Nanobody replacements against an HTH merR-type domain

The target is an HTH merR-type domain-containing protein from Bacillales.

Target sequence: MMIGELSKRTGVSERSLRYYEKKRLISPSRLKNGYREFRESDIEKVQAVQLFLELGLNTDEIYPIISCNNFQIVKNNGCADSAIELYSKKLISVREQIQHLRGTEQHLETLLKFWQEEKKKEEEGIN

Starting nanobody, numbered sequentially rather than by an antibody scheme: QVQLVESGGALVQPGGSLRLSCAASGFTDIFYQMRWYRQAPGKEREWVATIGSITGNTAYEDSVKGRFTISRDDARNTVYLQMNSLKPEDTAVYYCAKFWLDLGSFGVASSWGQGTQVTVSS

This is the structural model for those sequences.
């Protein structure tokens, strides 16, 4: 199938599909005219990339995982170790983002309390 | 077992609006995408819109951008498709689908609803 059909089938723009090829997440063949030709198996690969992005991985983090699914290219032990390292780092990053958001929540609560008190003063004529 | 039930399909005049619902049950995975597809008579099923379960990121097929809005209500386990400025070419059976990773195989799994008919006609 051509890139336009893959785009419609997967819901991923042609620009993003070219980027996935650049990142070696998909590997179309080239026709004699230079156009890309994709396989039915590329639909599932593109859909998997989208789901990994939803998990918060970037394309460079996704590549080792997709490579492991090919079995003939990647050693079994190296695949598990790489996955554990990647997910451990991502979990730490997510925990840091949670801490930052909790700090933001606390600041918003303080600001809200301040302005609620100002409104109460205005209604009572104390200001 | 994932079950998806679409509702809200109707006959509507051009320029009208309609809201589709997709009620989901029987799933516990938190990393998935919900999608709307449509199939017009004599045509293949085509992607319409996507929403991510965690990010809430949305994407739309070009012909529906600015007219359709996908959203979700996590409390009701329901995904909506708000369709505005409807055109005769929007006439189709609309399907919702859930896509998720099969962590054992790194493959993509999916479940589909049975569809709801939308007809845009004067």
């Amino acid at each position: 199938m051509m890139i336009g059909e893959l785009s419609k089938r997967t819901g991923v723009s042609e620009r993003s599909l070219r980027y996935y090829e650049k990142k070696r997440l998909i590997s179309p063949s080239r026709l004699k005219n230079g156009y890309r030709e994709f396989r039915e198996s590329d639909i599932e690969k593109v859909q998997a990339v989208q789901l990994f992005l939803e998990l918060g991985l970037n394309t460079d983090e996704i590549y080792p995982i997709i490579s492991c699914n090919n079995f003939q290219i990647v050693k079994n032990n190296g695949c598990a170790d790489s996955a554990i390292e990647l997910y451990s780092k991502k979990l730490i990053s997510v925990r840091e983002q949670i801490q930052h958001l909790r700090g933001t929540e606390q600041h918003l609560e303080t600001l809200l309390k301040f302005w609620q008190e100002e409104k109460k003063k205005e209604e009572e004529g104390i200001n | 077992q994932v079950q998806l039930v679409e509702s809200g399909g109707a006959l509507v005049q051009p320029g009208g609006s309609l809201r589709l619902s997709c009620a989901a049950s029987g799933f516990t995975d938190i990393f998935y995408q919900m999608r709307w597809y449509r199939q017009a008579p004599g045509k293949e099923r085509e992607w319409v819109a996507t929403i991510g379960s965690i990010t809430g990121n949305t994407a739309y097929e070009d012909s529906v951008k600015g007219r359709f809005t996908i959203s979700r209500d996590d409390a009701r386990n329901t995904v909506y498709l708000q369709m505005n400025s409807l055109k005769p070419e929007d006439t189709a059976v609309y399907y919702c689908a859930k896509f998720w990773l099969d962590l054992g195989s790194f493959g993509v799994a999916s479940s589909w609803g049975q569809g709801t008919q939308v007809t845009v006609s004067s």

Every structure and binding outcome below is predicted by computation, and none has been measured.

Problem: What is the effect of Y to F at position 32, in the binder's CDR1?

Solution: The replacement is predicted to be neutral. Y32 only grazes target L51 and E54, and F32 makes no lasting contact, so the hydroxyl appears dispensable. The starting nanobody remains the parent sequence, the best so far and the basis of the next design.

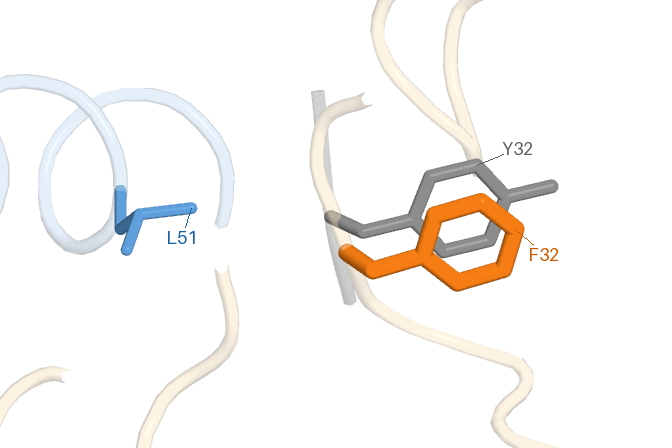
Y to F at position 32 is shown near target L51, with the old side chain gray, the new one orange and the target blue. Only one of the repeated predictions is pictured each time, with dashes for its possible hydrogen bonds; the text goes by what most predictions agree on, which may be fewer bonds.

Problem: How does G to R at position 56, in CDR2, fare?

Solution: Predicted binding is about the same. G56 lies at the fringe of target E54, and arginine, despite its complementary charge, finds no stable partner. The parent sequence stands.

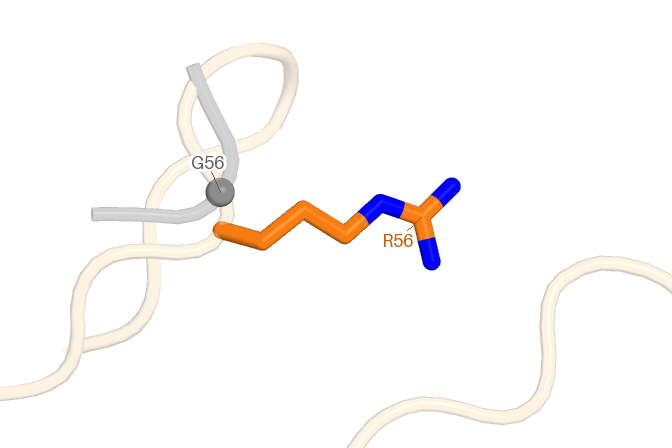
G to R at position 56 is shown with no target residue near enough to draw.

Problem: What follows from T to H at position 55, in CDR2?

Solution: The calculation has no clear preference, so threonine stays. T55 rests against target E54 and hydrogen-bonds to it through backbone and side chain, whereas H55 hardly reaches it. A new hydrogen bond from binder Y37 to the backbone of target R9 may offset the loss.

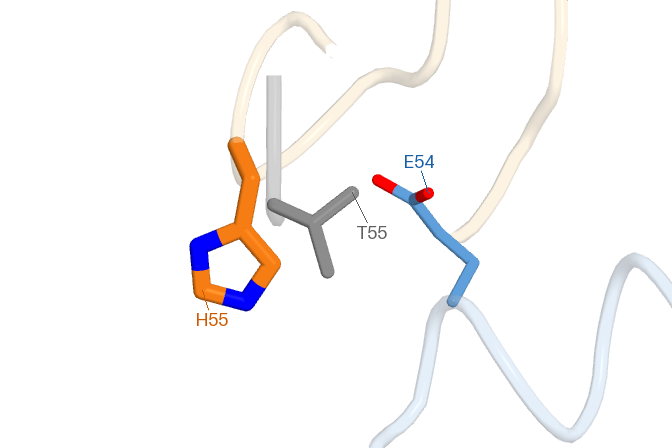
T to H at position 55 is shown beside target E54.

Problem: A design combines R to D at position 35, G to L at position 52 and F to N at position 106, one in each CDR. How does it compare?

Solution: It is expected to be a weaker binder and is set aside. In the parent sequence, R35 brushes target T10 and Q47, G52 brushes target E54, and F106 lies against target I65. The new design cannot be placed reliably on the target, so contacts cannot show which replacement is responsible.

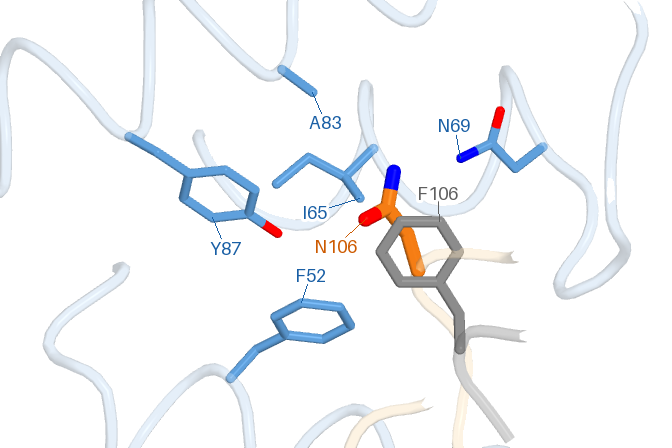
F to N at position 106 is shown with target F52, I65, N69, A83 and Y87.

Problem: What about R to H at position 35 in CDR1, with G to N at position 52 and S to G at position 53 in CDR2?

Solution: The predicted effect is negative, and the parent sequence is kept. Binder R35 and G52 touch the target only lightly, while the backbone of S53 hydrogen-bonds to target E54. No trustworthy binding arrangement emerges after the replacements, leaving the cause unresolved.

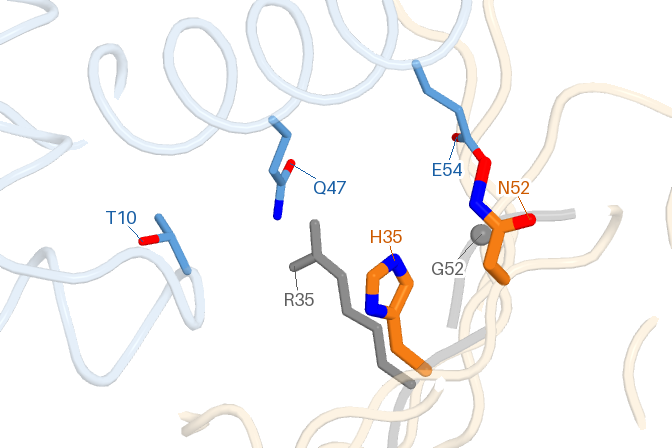
R to H at position 35 and G to N at position 52 are shown with target T10, Q47 and E54.

Problem: What if S to G at position 53 comes with G to S at position 104 and S to N at position 110, both in CDR3?

Solution: This combination is predicted to be neutral and is not adopted. G53 loses the backbone hydrogen bond to target E54, which therefore seems expendable here. Neither CDR3 position engages the target steadily, before or after.

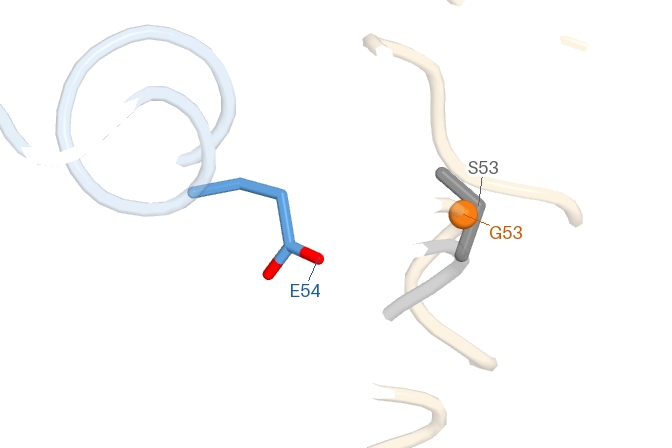
S to G at position 53 is shown beside target E54.

Problem: How does V to T at position 108, in CDR3, compare?

Solution: Little changes in predicted binding, and valine stays. V108 nestles against target E44, A48 and L51, its backbone hydrogen-bonding to E44. The similarly shaped threonine keeps only the A48 and L51 contacts, which may be enough.

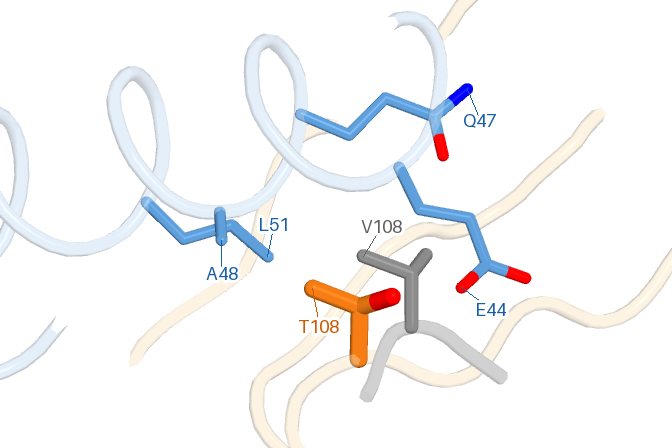
V to T at position 108 is shown among target E44, Q47, A48 and L51.

Problem: What does F to P at position 106, in CDR3, do?

Solution: The predicted effect is neutral. F106 leans on target I65, while proline merely skims target E44 and F71, suggesting that the aromatic contact contributes little. The parent sequence is unchanged.

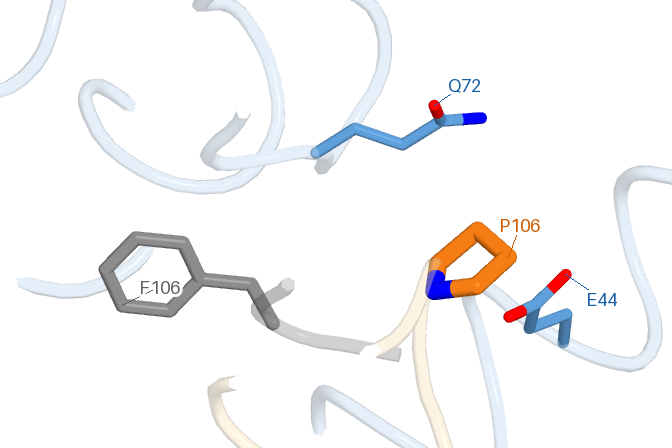
F to P at position 106 is shown near target E44 and Q72, with the old binder overlaid on the new pose.

Problem: What is the effect of Q to L at position 33, in CDR1?

Solution: The replacement is predicted to be beneficial. Q33 contacts target L51 alone, whereas L33 fits against Q50, L51 and E54. A nonpolar side chain plausibly suits the target's leucine and the carbon stretches of its helical neighbors better than an amide does. In the framework, Y37 gains a hydrogen bond to the backbone of target R9, and W47 meets target K8. This design becomes the parent sequence.

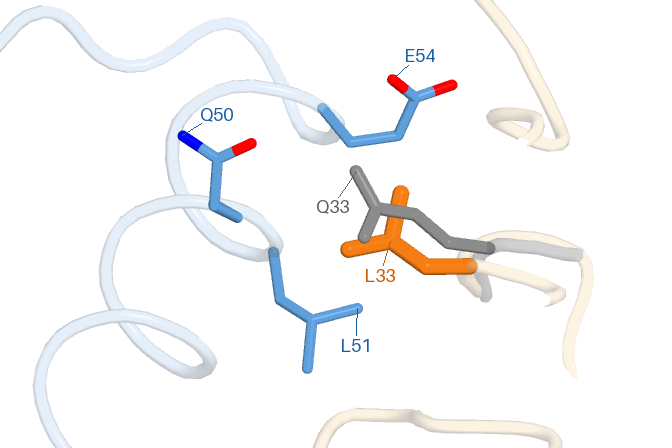
Q to L at position 33 is shown with target Q50, L51 and E54.

Problem: A design carries F to L at position 31 in CDR1, T to S at position 55 in CDR2 and G to H at position 107 in CDR3. How does it fare?

Solution: It is expected to be a stronger binder. L31 keeps phenylalanine's contact with target L55 and adds E54. S55 gives up threonine's packing against target E54 but preserves the hydrogen bonds. Where G107 has no regular partner, H107 lies against target E44 and hydrogen-bonds to it, a natural pairing of donor and carboxylate. The credit cannot be divided, and all three enter the parent sequence.

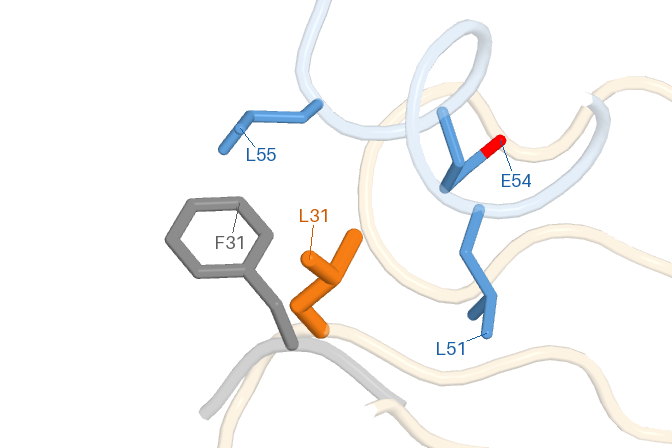
F to L at position 31 is shown with target L51, E54 and L55.

Problem: What follows from R to K at position 35, I to L at position 54 and F to R at position 106, again one per CDR?

Solution: The calculation favors this design, which becomes the parent sequence. K35 retains the hydrogen bond that R35 now makes to the backbone of target T10 and adds one to Q50. L54 keeps isoleucine's contacts with target E54 and also reaches the nonpolar L55. R106 trades phenylalanine's current partner, target I73, for F71 and Q72, bonding backbone to backbone with Q72. Binder L101 also gains target F71. The broader fit may explain the result, though no replacement is isolated.

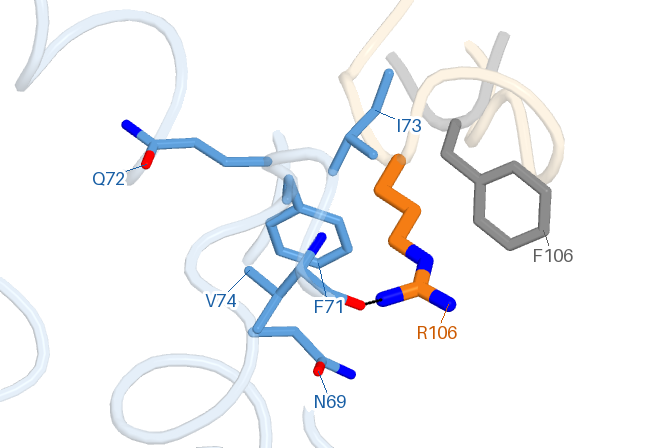
F to R at position 106 is shown with target N69, F71, Q72, I73 and V74.

Problem: What about S to A at position 53 and L to Y at position 54 in CDR2, with R to Y at position 106 in CDR3?

Solution: Together they are predicted to be deleterious, and none is kept. A53 and Y54 preserve the backbone hydrogen bonds to target E54, but Y54 loses leucine's close fit against target E54 and L55. Y106 touches target F71 and I73 without arginine's backbone pairing to Q72. Binder H107 gains a hydrogen bond to target Q72, apparently too little to compensate.

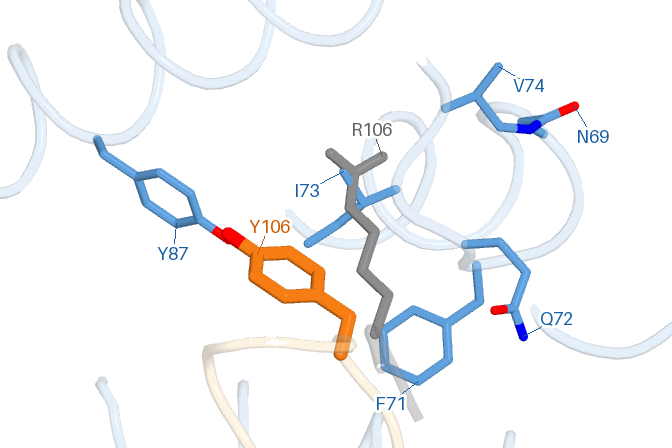
R to Y at position 106 is shown with target residues including F71, Q72 and I73.

Problem: How does G to T at position 52, in CDR2, compare?

Solution: The design is expected to bind about equally well, so glycine stays. T52 turns a glancing contact with target E54 into packing and a hydrogen bond. Losses elsewhere may cancel that gain: binder L33 and S53 let go of target E54, and binder L101 leaves target F71.

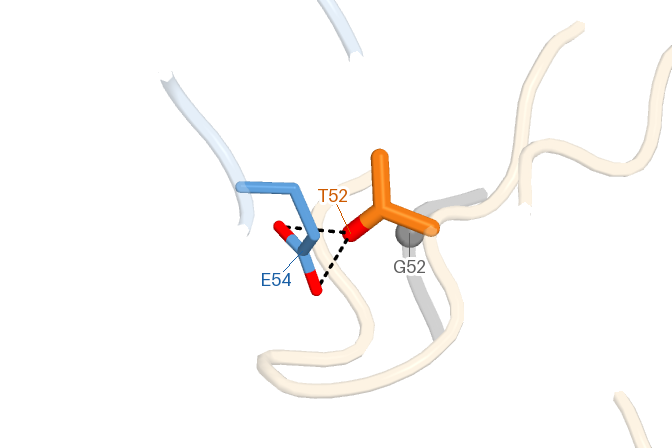
G to T at position 52 is shown beside target E54.

Problem: What does V to N at position 108, in CDR3, do?

Solution: It is disfavored by the calculation and is dropped. V108 now sits against target E44, Q47, A48 and L51. Asparagine hydrogen-bonds to the backbone of target E44 but stays snug only against A48, probably being too polar and differently shaped for this patch. Binder L101 and H107 also lose their packing with target F71 and E44, respectively.

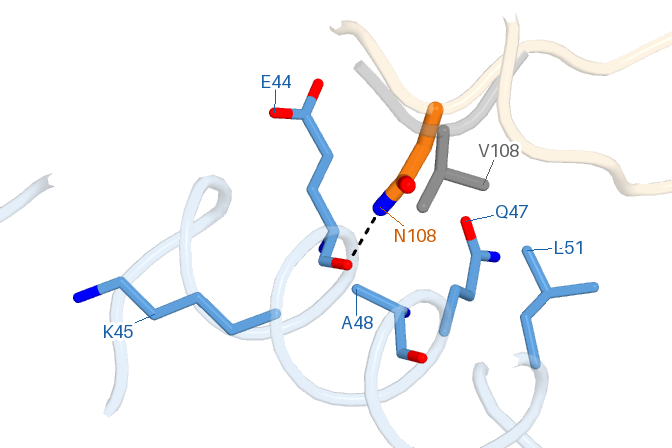
V to N at position 108 is shown among target E44, K45, Q47, A48 and L51.

Problem: A design joins L to I at position 31 and L to F at position 33 in CDR1 with V to Y at position 108 in CDR3. How does it fare?

Solution: It is expected to be a far weaker binder, and the parent sequence stands. The new residues keep their predecessors' packing partners, I31 adds target L51, and binder Y37 gains a hydrogen bond to target Q47. However, Y108 lacks the backbone hydrogen bond to target E44, and binder K35, L54 and L101 lose target Q50, L55 and F71, respectively. The larger rings may disturb the surrounding fit, but their separate effects are unknown.

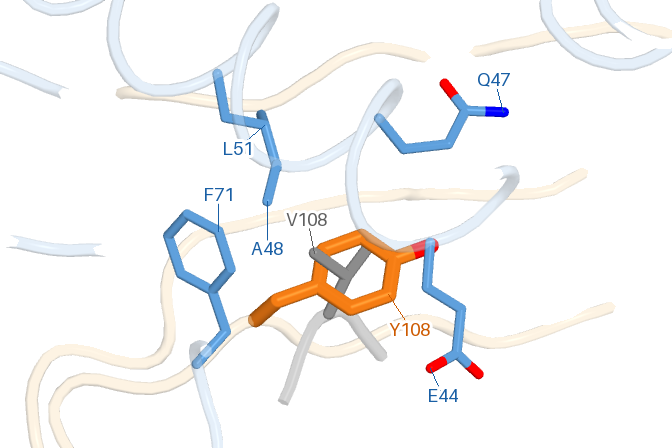
V to Y at position 108 is shown among target E44, Q47, A48, L51 and F71.

Problem: What follows from G to D at position 52 and S to N at position 53 in CDR2, with V to I at position 108 in CDR3?

Solution: The predicted effect is strongly negative, and nothing is carried forward. In the parent sequence, G52 and S53 adjoin target E54, while V108 covers the helix around target A48. Aspartate might repel target E54, but with no reliable model of the new complex, that remains a guess.

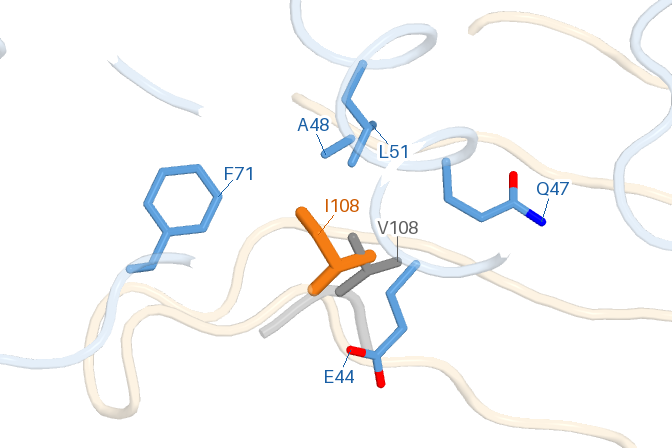
V to I at position 108 is shown among target E44, Q47, A48, L51 and F71.

Problem: What happens with L to Q at position 33 and K to R at position 35 in CDR1, plus L to I at position 54 in CDR2?

Solution: Restoring these starting residues is strongly disfavored by the calculation. Q33 retains only target L51, R35 holds the backbone of target T10 but misses Q50, and I54 keeps its backbone bond without packing against target E54 or L55. Binder S53 also loses its bond to target E54. This supports L33, K35 and L54 as a group, and they stay.

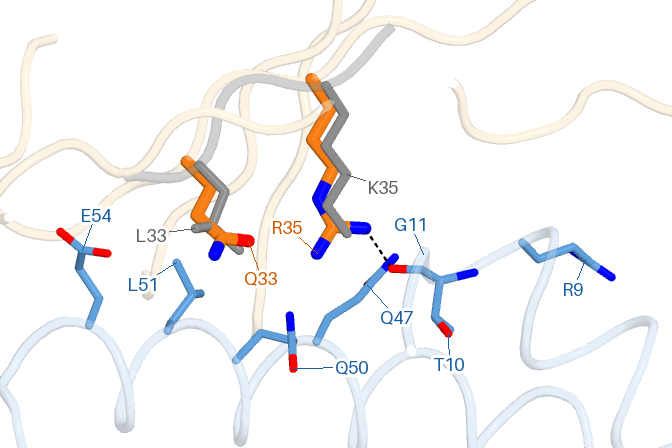
K to R at position 35 and L to Q at position 33 are shown with target residues including T10, Q50, L51 and E54.

Problem: What is the effect of S to M at position 53, in CDR2?

Solution: The replacement is predicted to be deleterious, so serine stays. The backbone hydrogen bond to target E54 survives, but neighboring binder L54 loses touch with target L55. The long methionine may shift the loop.

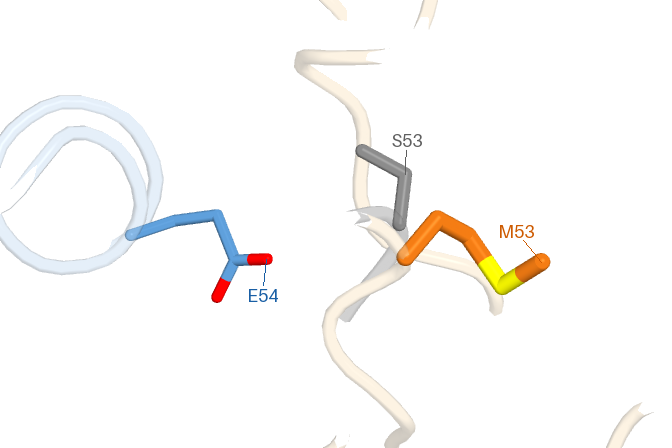
S to M at position 53 is shown beside target E54.

The best design overall carries the new residues L31, L33, K35, L54, S55, R106 and H107. Its interface is modelled with confidence, and it is expected to be a far stronger binder than the starting nanobody.

Final sequence: QVQLVESGGALVQPGGSLRLSCAASGFTDILYLMKWYRQAPGKEREWVATIGSLSGNTAYEDSVKGRFTISRDDARNTVYLQMNSLKPEDTAVYYCAKFWLDLGSRHVASSWGQGTQVTVSS

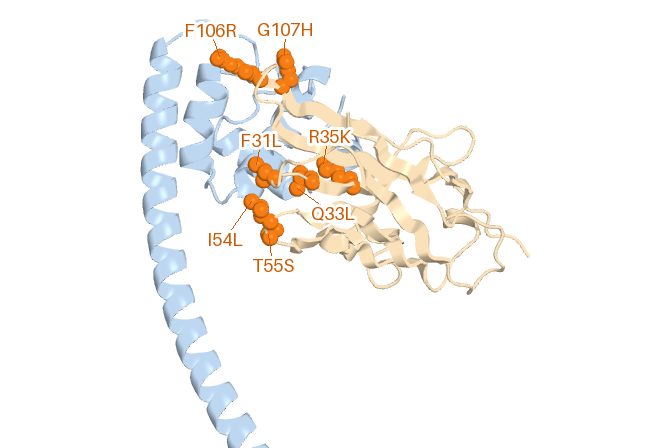
The final complex is shown with the target pale blue, the binder pale orange and the side chains that differ from the start as orange spheres.

The predictions favor moderately sized aliphatic side chains along the target helix from E44 to L55. Binder L31, L33 and L54 cover the end bearing target Q50, L51, E54 and L55. Compact V108 fits around target A48, supported by binder F99 on target Q47 and binder L101 on target L51, F52 and F71.

Around this core they favor hydrogen-bond donors: binder K35 for target T10 and Q50, S55 and the CDR2 backbone for target E54, and H107 for target E44. Binder R106 pairs with the backbone of target Q72, while framework Y37 and W47 hold the target backbone at R9 and K8. The predictions disfavor asparagine at binder position 108 and methionine at 53. Aromatic rings at 33, 54 and 108 and aspartate at 35 and 52 also merit caution, although that evidence comes only from combined replacements.